# Fitting an antibody to an acyl carrier protein

The surface this antibody covers is mostly helical and rich in charged side chains. It belongs to an acyl carrier protein from Pseudonocardiaceae and takes in the amino terminus, the first helix and the helix near the carboxyl terminus. The binder is an Fv, a pair of heavy and light variable domains.

Target sequence: MTREDLSAAVVEELAAELTLGEHQVADTDELTGLPGSGSVQLLRVAARLERRFDIEFSDQGLFEAKTVGELTALVAEGLSVRGGA

Starting design: VH: DVQLQESGPSLVKPSQTLSLTCSVTGDSVSSRSWSWIRKFPGNRLEYMGYVGYDDKTYYNPSLKSRISITRDTSKNQYYLDLNSVTTEDTATYYCANDFLIYWGQGTLVTVSA VL: DIVLTQSPATLSVTPGNSVSLSCRASQSIEDYFHWYQQKSHESPRLLIKYANRRASGIPSRFRGRGRGTRFRLSINSVETEDFGMYFCQQAYSNPVTFGGGTKLEIK

The predicted pose of the binder on its target:
């Protein structure tokens, strides 16, 4: 999967959880600025991404990720430590 | 462990459709994206595309009018169809997982009259 | 498409010596970059993922470095089983693309 594919997956999970419909989501968008966002909703998105990619986010990484692009980078970091298995 | 195995013809005539099967064991075809890659004589690798989680596909623009990648979740298989082949499509074809970690052993397909 | 240019095309080395392979991207790909080894009659084997992380089971003599547009694979004290083809791959944007390869051969 490319970074482009990972970003699309992140946007998909955000759109589903936040009920965004056709709202355009850019990498630079702040997660807390998206319609319907809240701490519970964003934690649910993180959990969905963990299950979808079989990864585990660090608590520090989740706390520090502020934008859609930064959440995408966190997914990529999770994949990089998961290994080939 | 995930294992992938290509199967299909080793010889295809020009203008025909090249059809290959990838059989997957150790993981579910329905839960992941799955890729096709080919290696030409001279060691050039080309990513062909994938079929994804919800049957969404990506095709390399170089192949878009000729390629179709599909899956059958009941057989745990996915497929490559490449239409209107020429001798330039002679290559070793690999199936692989979505992160290109698990590869099949490859199957050589020769396009010749 | 993002073009990856590998150099050199062929690298001859005596076992026990060290080598370095280069790959350059036509635009920044950050660290969405992987190295593969392919021996004769085998499928590609992932060596280094995300520029600098060894894949499972890869010996520590393999090291990857780089970010952005310039990447290197170093092999310290080459062993006889290391001879074969090496390919770089970008995973930044679709389509995935590969370098043209570097053949590592015995001197």

Nothing here rests on binding measurements: every structure and outcome is a prediction. Numbering runs sequentially along each chain, with no antibody scheme applied, and binder residues are marked heavy or light.

At the start, heavy Asp98 and light Ala91, Tyr92 and Asn94 hydrogen-bond along the target's first few residues, while light CDR-L2 lies against target Leu79 and Ser80. Each round applies script-chosen changes to the parent, meaning the best design so far, and is judged against it.

## Round 1: light Y32H

Light Tyr32, in CDR-L1, rests against target Arg3 and Ala76. What happens with histidine in its place?

Result: The change is predicted to diminish binding sharply, and the parent stays. The variant cannot be placed on the target with confidence, so its contacts are unknown. A smaller, more polar ring may fill this spot poorly.

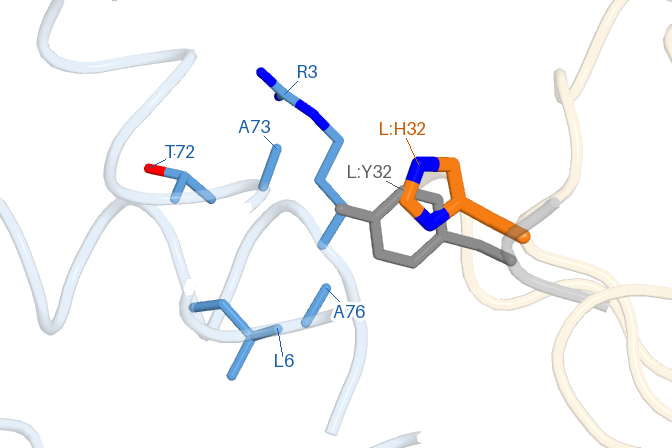
Light Y32H laid onto the parent's pose, with the old side chain gray, the new one orange and target residues, including Arg3 and Ala76, blue. Each close-up shows one of several predicted models, with close polar atoms joined by dashes; the text goes by what most predictions agree on, which may be fewer bonds.

## Round 2: light Y92W

In CDR-L3, light Tyr92 makes backbone hydrogen bonds to target Arg3 and Glu4 and leans on Arg3. How does tryptophan compare?

Result: The calculation favors tryptophan, which is carried forward. It keeps the same contacts, and its broader ring may cover the arginine better. Elsewhere, heavy Tyr102 meets target Ala85, and light Ala91 leaves target Thr2.

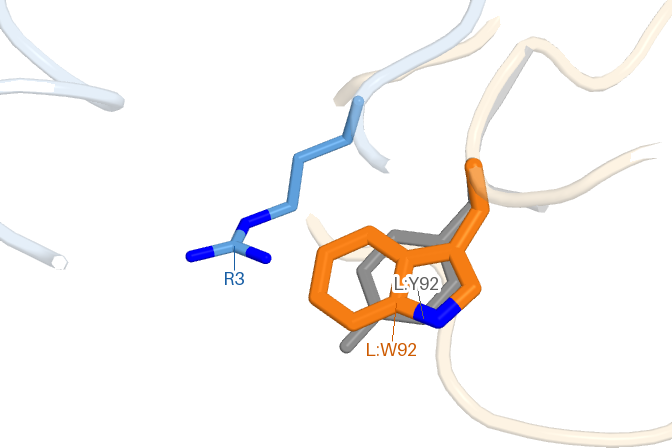
Light Y92W beside target Arg3.

## Round 3: heavy F99W, heavy Y102I, light S56L

In CDR-H3, heavy Phe99 sits against target Met1, Phe53 and Leu79, and heavy Tyr102 hydrogen-bonds to target Ala85. Light Ser56, in CDR-L2, grazes target Gly84. What do three hydrophobic replacements do?

Result: The set is disfavored by the calculation and dropped. Heavy Trp99 trades target Phe53 for Arg82, heavy Ile102 has no lasting contact, and light Leu56 remains peripheral. Either heavy change could plausibly carry the cost.

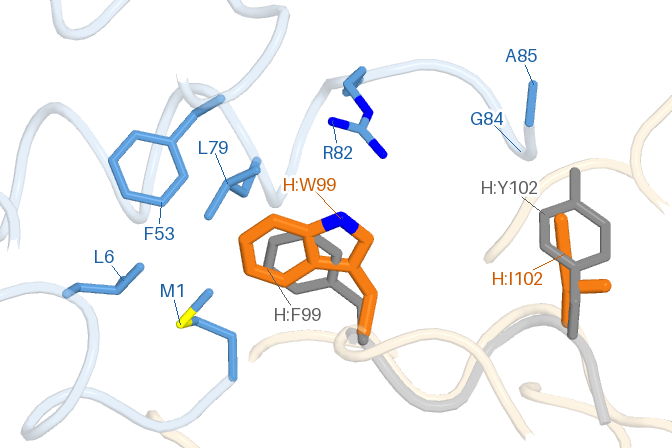
Heavy F99W and Y102I with target Met1, Phe53, Leu79, Arg82 and Ala85.

## Round 4: heavy F99N

Heavy Phe99 still occupies the hydrophobic patch of target Met1, Phe53 and Leu79. What follows from a small, polar asparagine?

Result: Asparagine is predicted to boost binding and joins the parent. It only brushes target Leu79 and Arg82, but salt bridges appear from heavy Arg32 to target Asp54 and from heavy Asp98 to target Arg82. Removing the ring may let these charges pair, outweighing the packing lost here and at heavy Tyr102 and light Tyr50.

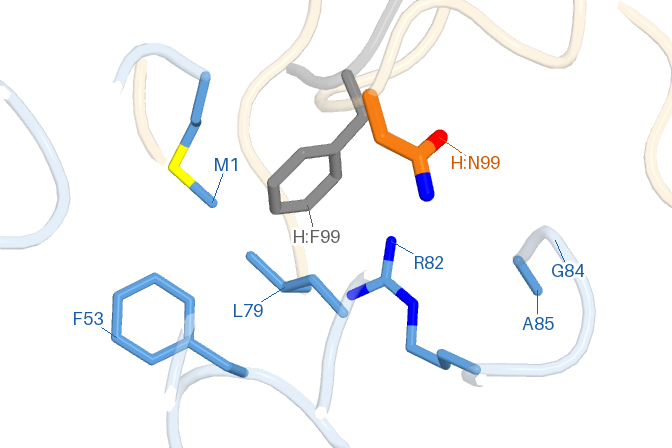
Heavy F99N among target Met1, Phe53, Leu79 and Arg82.

## Round 5: heavy I101E

Heavy Ile101, in CDR-H3, has only a glancing contact with target Gly84. How does an acidic side chain fare here?

Result: Glutamate is favored by the calculation and kept. It lies at the fringe of target Arg82 without a salt bridge, so longer-range attraction is a possible reason. Heavy Arg32 also settles against target Asp54, and light Lys49 bonds to the backbone of target Arg82.

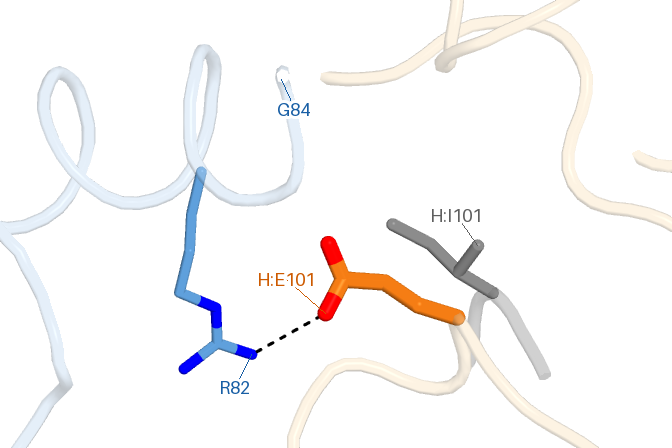
Heavy I101E near target Arg82 and Gly84.

## Round 6: heavy N99L, light Y32M, light K49E

Heavy Asn99 skims target Met1, Leu79 and Arg82, and light Tyr32 covers target Arg3 and Ala76. Light Lys49, in the framework, hydrogen-bonds to the target backbone at Ser80 and Arg82. What if all three change?

Result: Together they are predicted to diminish binding greatly, and none is kept. Heavy Leu99 reaches target Leu79, but light Met32 misses target Ala76 and light Glu49 loses the backbone bonds. Glutamate cannot donate hydrogen bonds as lysine does, which may be part of the cost.

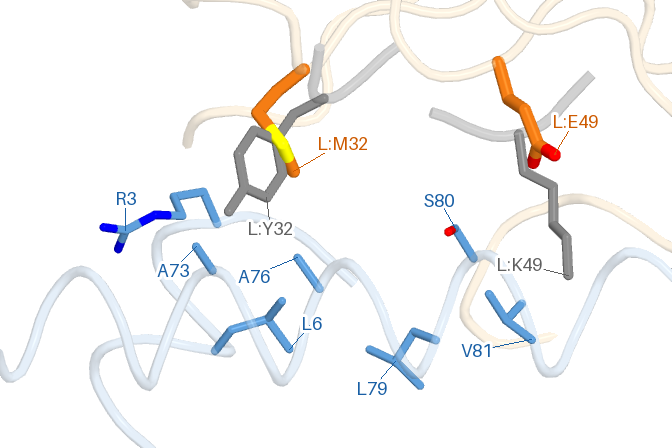
Light Y32M and K49E with target Arg3, Ala76 and Ser80.

## Round 7: light N94I

Light Asn94, in CDR-L3, touches target Thr2 and hydrogen-bonds to target Asp5, with a backbone bond to Glu4. What does isoleucine do here?

Result: The calculation strongly disfavors it, so asparagine stays. Isoleucine keeps the backbone bond and lies against target Glu4 and Asp5, but the hydrogen bond to Asp5 is gone. Covering acidic groups without offering a polar partner is probably costly.

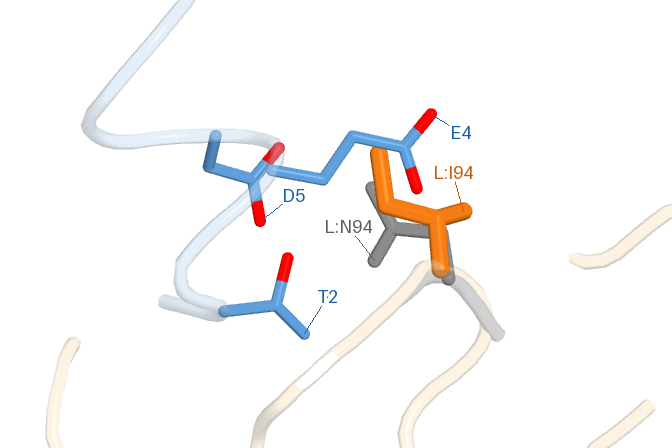
Light N94I beside target Thr2, Glu4 and Asp5.

## Round 8: heavy Y53P

Heavy Tyr53, in CDR-H2, lies along target Arg52 and hydrogen-bonds to it. How does proline compare?

Result: Predicted binding is about the same, and the parent is retained. Proline makes no lasting contact, and heavy Arg32 parts from both target Asp54 and the like-charged Arg82. Light Ser56 gains a bond to the backbone of target Gly83, so gains and losses may cancel.

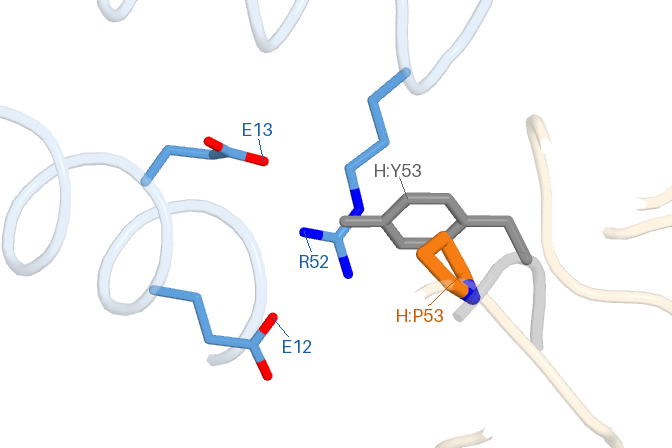
Heavy Y53P with target Glu12, Glu13 and Arg52.

## Round 9: heavy K56R, light Y32F, light R53S

Heavy Lys56, in CDR-H2, just reaches target Glu12. Light Tyr32 contacts target Arg3 and Ala76, and light Arg53, in CDR-L2, rests on target Ser80. What is the combined effect of replacing them?

Result: The combination is predicted to diminish binding and is set aside. Heavy Arg56 bridges to target Glu12 but also approaches the positive target Arg52. Light Phe32 keeps its packing, while light Ser53 loses contact. Repulsion, lost contact or the missing hydroxyl could each contribute.

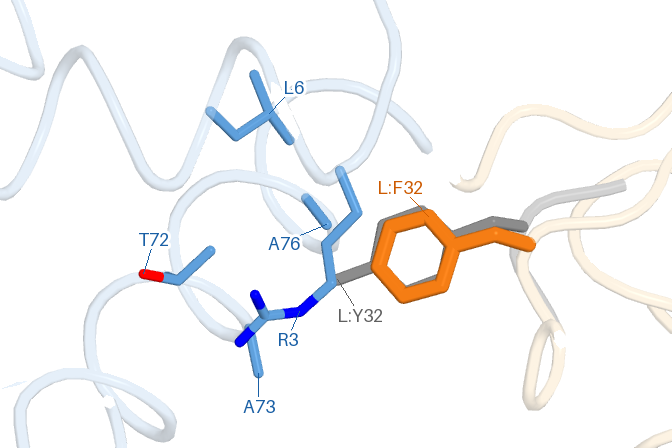
Light Y32F against target Arg3 and Ala76.

## Round 10: heavy R32Y, D98M, E101Y

Heavy Arg32, in CDR-H1, pairs with target Asp54. Heavy Asp98, in CDR-H3, holds target Met1 and pairs with target Arg82, which heavy Glu101 borders. What happens when all three become uncharged?

Result: This variant is strongly disfavored by the calculation and discarded. Both salt bridges vanish. Heavy Met98 adds packing with target Asp5, and heavy Tyr101 reaches target Leu79 and Gly84, but these contacts apparently cannot replace the charge pairs.

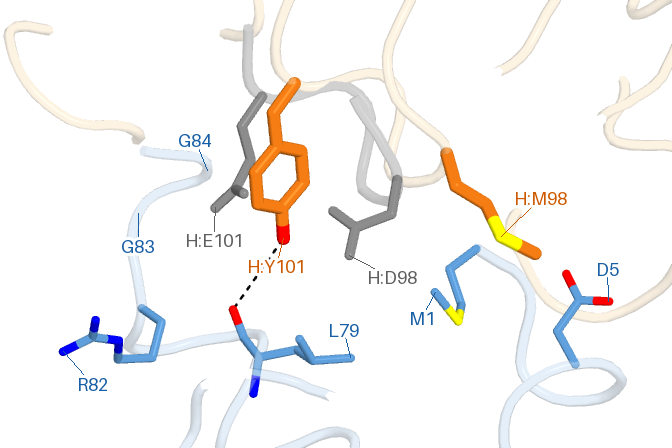
Heavy D98M and E101Y with target Met1, Asp5, Leu79, Arg82 and Gly84.

## Round 11: heavy S33G, heavy D98E, light V96I

Heavy Ser33 (CDR-H1) grazes target Met1, light Val96 (CDR-L3) grazes target Thr2, and heavy Asp98 bridges to target Arg82. How do changes of size at constant charge fare?

Result: They are predicted to diminish binding, and the parent stands. Heavy Gly33 loses touch, while light Ile96 presses on target Thr2. Heavy Glu98 keeps target Met1 but lacks the salt bridge, suggesting that length matters as well as charge.

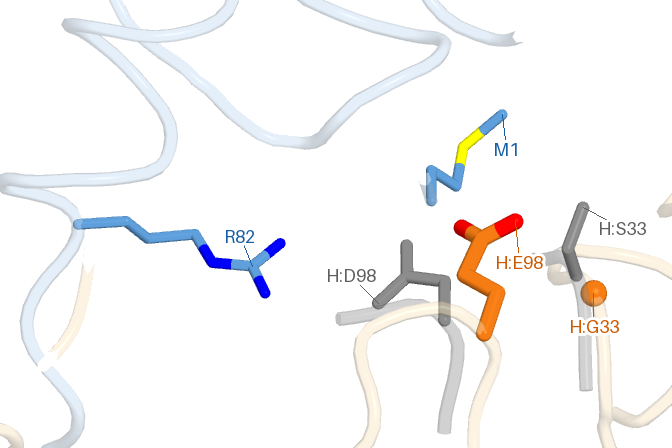
Heavy D98E and S33G near target Met1 and Arg82.

## Round 12: heavy R32K, Y53H, D54N

Heavy Arg32 bridges to target Asp54, and heavy Tyr53 bonds to target Arg52. The binder's own heavy Asp54, in CDR-H2, sits near the like-charged target Glu12. What comes of changing this trio?

Result: The calculation favors the trio, giving a new parent. Heavy Lys32 preserves the bridge, heavy His53 touches target Arg52 without a hydrogen bond, and heavy Asn54 has no regular partner. Relief of the repulsion with target Glu12 is a likely contributor, though it is not tested alone.

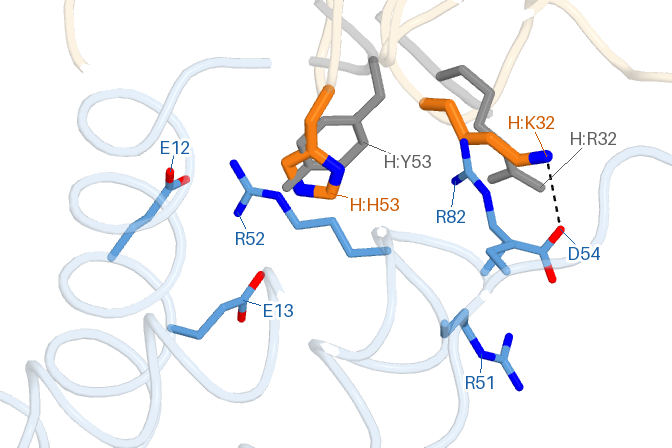
Heavy R32K and Y53H with target Glu12, Arg52, Asp54 and Arg82.

## Round 13: heavy D98E, heavy N99Y, light A91L

Heavy Asp98 engages target Met1 and Arg82, and heavy Asn99 skims target Leu79 and Arg82. Light Ala91, in CDR-L3, shares a backbone bond with target Arg3. What if each grows larger?

Result: The larger set is predicted to diminish binding steeply and is not kept. Heavy Tyr99 gains packing with target Met1 and Leu79, as does light Leu91 with target Thr2. However, the salt bridges from heavy positions 32 and 98 disappear, perhaps because bulk holds the charges apart.

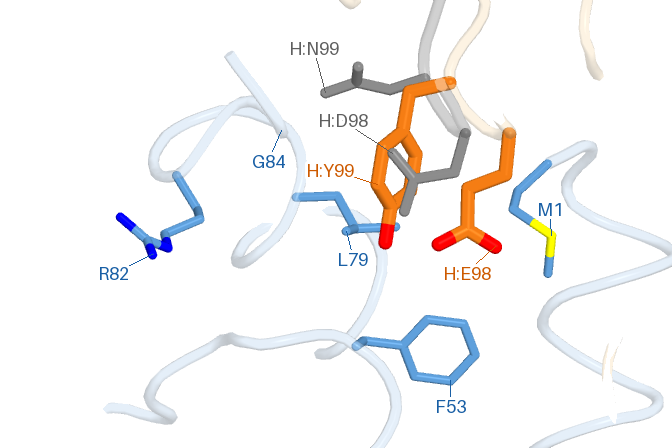
Heavy N99Y and D98E among target Met1, Leu79 and Arg82.

## Round 14: heavy Y50G, heavy D98G, light A91L

Heavy Tyr50, in CDR-H2, touches and hydrogen-bonds to target Asp5. Heavy Asp98 holds target Met1 and Arg82, and light Ala91 bonds to target Arg3. What do two glycines and a leucine do?

Result: The calculation disfavors them by a wide margin, leaving the parent in place. Heavy Gly50 gives up target Asp5, heavy Gly98 retains only its backbone bond to target Met1, and light Leu91 again meets target Thr2. The missing polar contacts probably matter, and glycine may also loosen the loops.

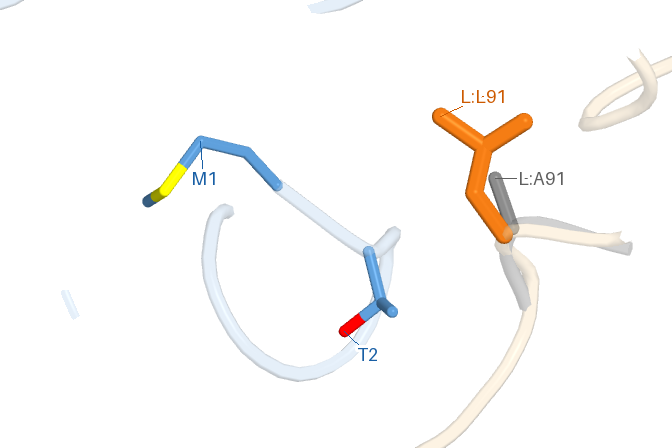
Light A91L beside target Met1 and Thr2.

## Round 15: light Y32K

Light Tyr32 still spans target Arg3 and Ala76. How does a flexible, positive lysine compare?

Result: Lysine is predicted to diminish binding severely, so tyrosine remains. It touches target Arg3, but both it and light Tyr50 lose target Ala76. A thin chain probably cannot replace the ring's flat surface, and its charge may sit badly beside arginine.

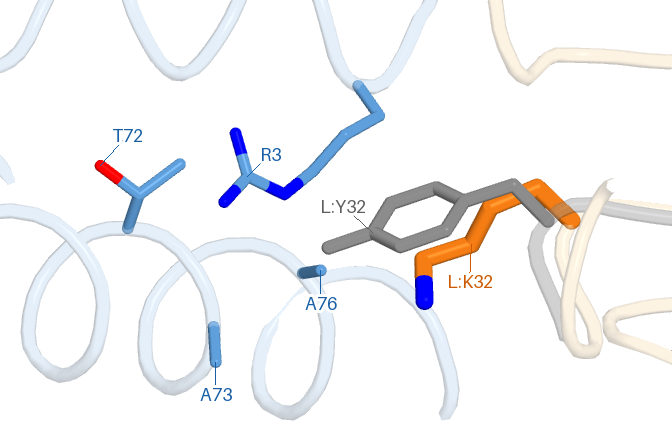
Light Y32K with target Arg3 and Ala76.

## Round 16: heavy H53Y

Heavy His53 leans on target Arg52. What happens when the original tyrosine returns?

Result: The calculation is essentially indifferent, and histidine stays. Tyrosine rests on the same arginine. This suggests that the gain in round 12 comes from heavy R32K, heavy D54N or both.

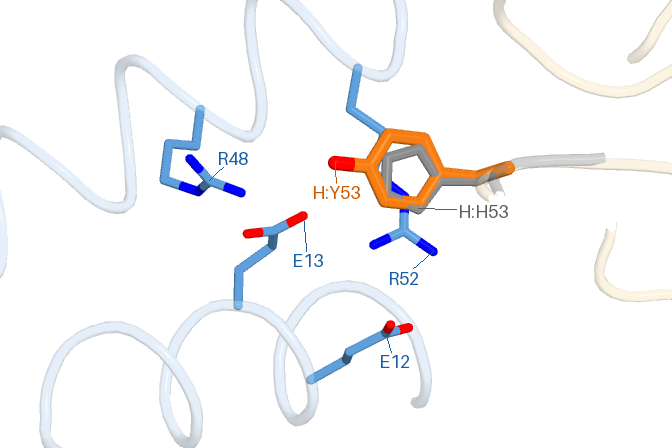
Heavy H53Y near target Glu12, Glu13, Arg48 and Arg52.

## Round 17: heavy S33V, light Y32L, light S93A

Heavy Ser33 brushes target Met1, light Tyr32 covers target Arg3 and Ala76, and light Ser93, in CDR-L3, skirts target Thr2 and Glu4. How do aliphatic replacements fare?

Result: They are disfavored by the calculation and dropped. Heavy Val33 and light Ala93 close in on target Met1 and Glu4, respectively. Light Leu32 misses target Ala76, however, and light Trp92 loses its backbone bond to target Glu4, which may outweigh those gains.

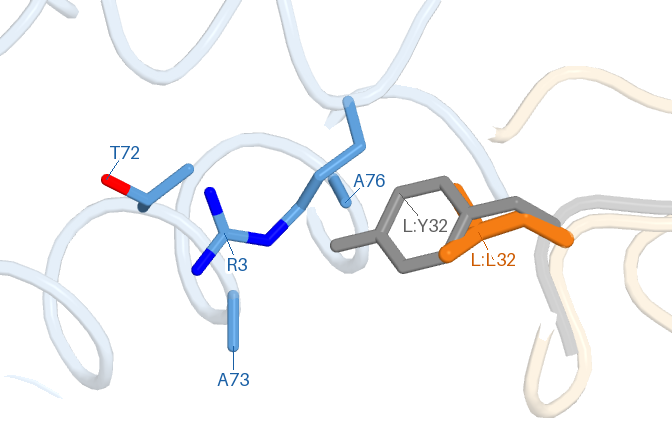
Light Y32L beside target Arg3 and Ala76.

## Round 18: heavy D98S

Heavy Asp98 combines packing and a backbone bond at target Met1 with a salt bridge to target Arg82. What does serine alone do?

Result: Serine is predicted to diminish binding, and aspartate is retained. The target Met1 contacts survive but the bridge does not, pointing to a role for the charge. Light Arg53 also loses its hydrogen bond to target Ser80.

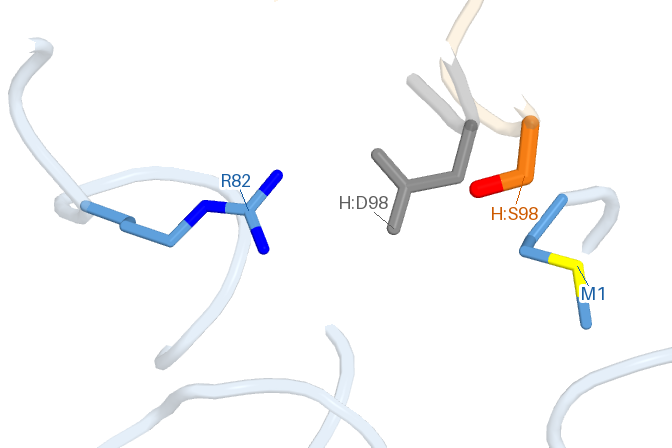
Heavy D98S with target Met1 and Arg82.

## The resulting design

The best design overall is the parent formed in round 12: VH: DVQLQESGPSLVKPSQTLSLTCSVTGDSVSSKSWSWIRKFPGNRLEYMGYVGHNDKTYYNPSLKSRISITRDTSKNQYYLDLNSVTTEDTATYYCANDNLEYWGQGTLVTVSA VL: DIVLTQSPATLSVTPGNSVSLSCRASQSIEDYFHWYQQKSHESPRLLIKYANRRASGIPSRFRGRGRGTRFRLSINSVETEDFGMYFCQQAWSNPVTFGGGTKLEIK

It carries light Y92W and heavy R32K, Y53H, D54N, F99N and I101E. The calculation strongly favors it over the start and models its interface with confidence.

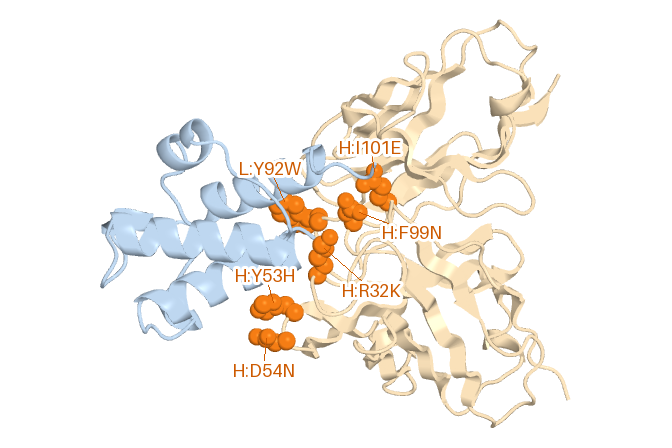
The whole final complex, with the target pale blue, the binder pale orange and side chains that differ from the start as orange spheres.

## What this target wants from a binder

The predictions favor a polar grip on the target's amino terminus. Heavy Asp98 and light Ala91 and Trp92 make backbone bonds across target Met1, Arg3 and Glu4, while light Asn94 and heavy Tyr50 supply hydrogen bonds to target Asp5. Around target Arg3, large aromatic rings are preferred: tryptophan at light 92, and tyrosine at light 32, which also reaches target Ala76.

They also favor matched charges, with aspartate at heavy 98 and glutamate at heavy 101 near target Arg82, and a positive side chain at heavy 32 facing target Asp54. A small, polar residue at heavy 99 seems to make room for these pairings. Grouped changes give weaker support for a neutral heavy 54 and for keeping light Lys49 and Arg53 beside target Ser80. Heavy 53 is tolerant.

The predictions argue against histidine or non-aromatic side chains at light 32, a hydrophobic residue at light 94, bulk at heavy 99, and lengthening or neutralizing heavy Asp98. On this surface, added packing is repeatedly disfavored when salt bridges or hydrogen bonds are lost along with it.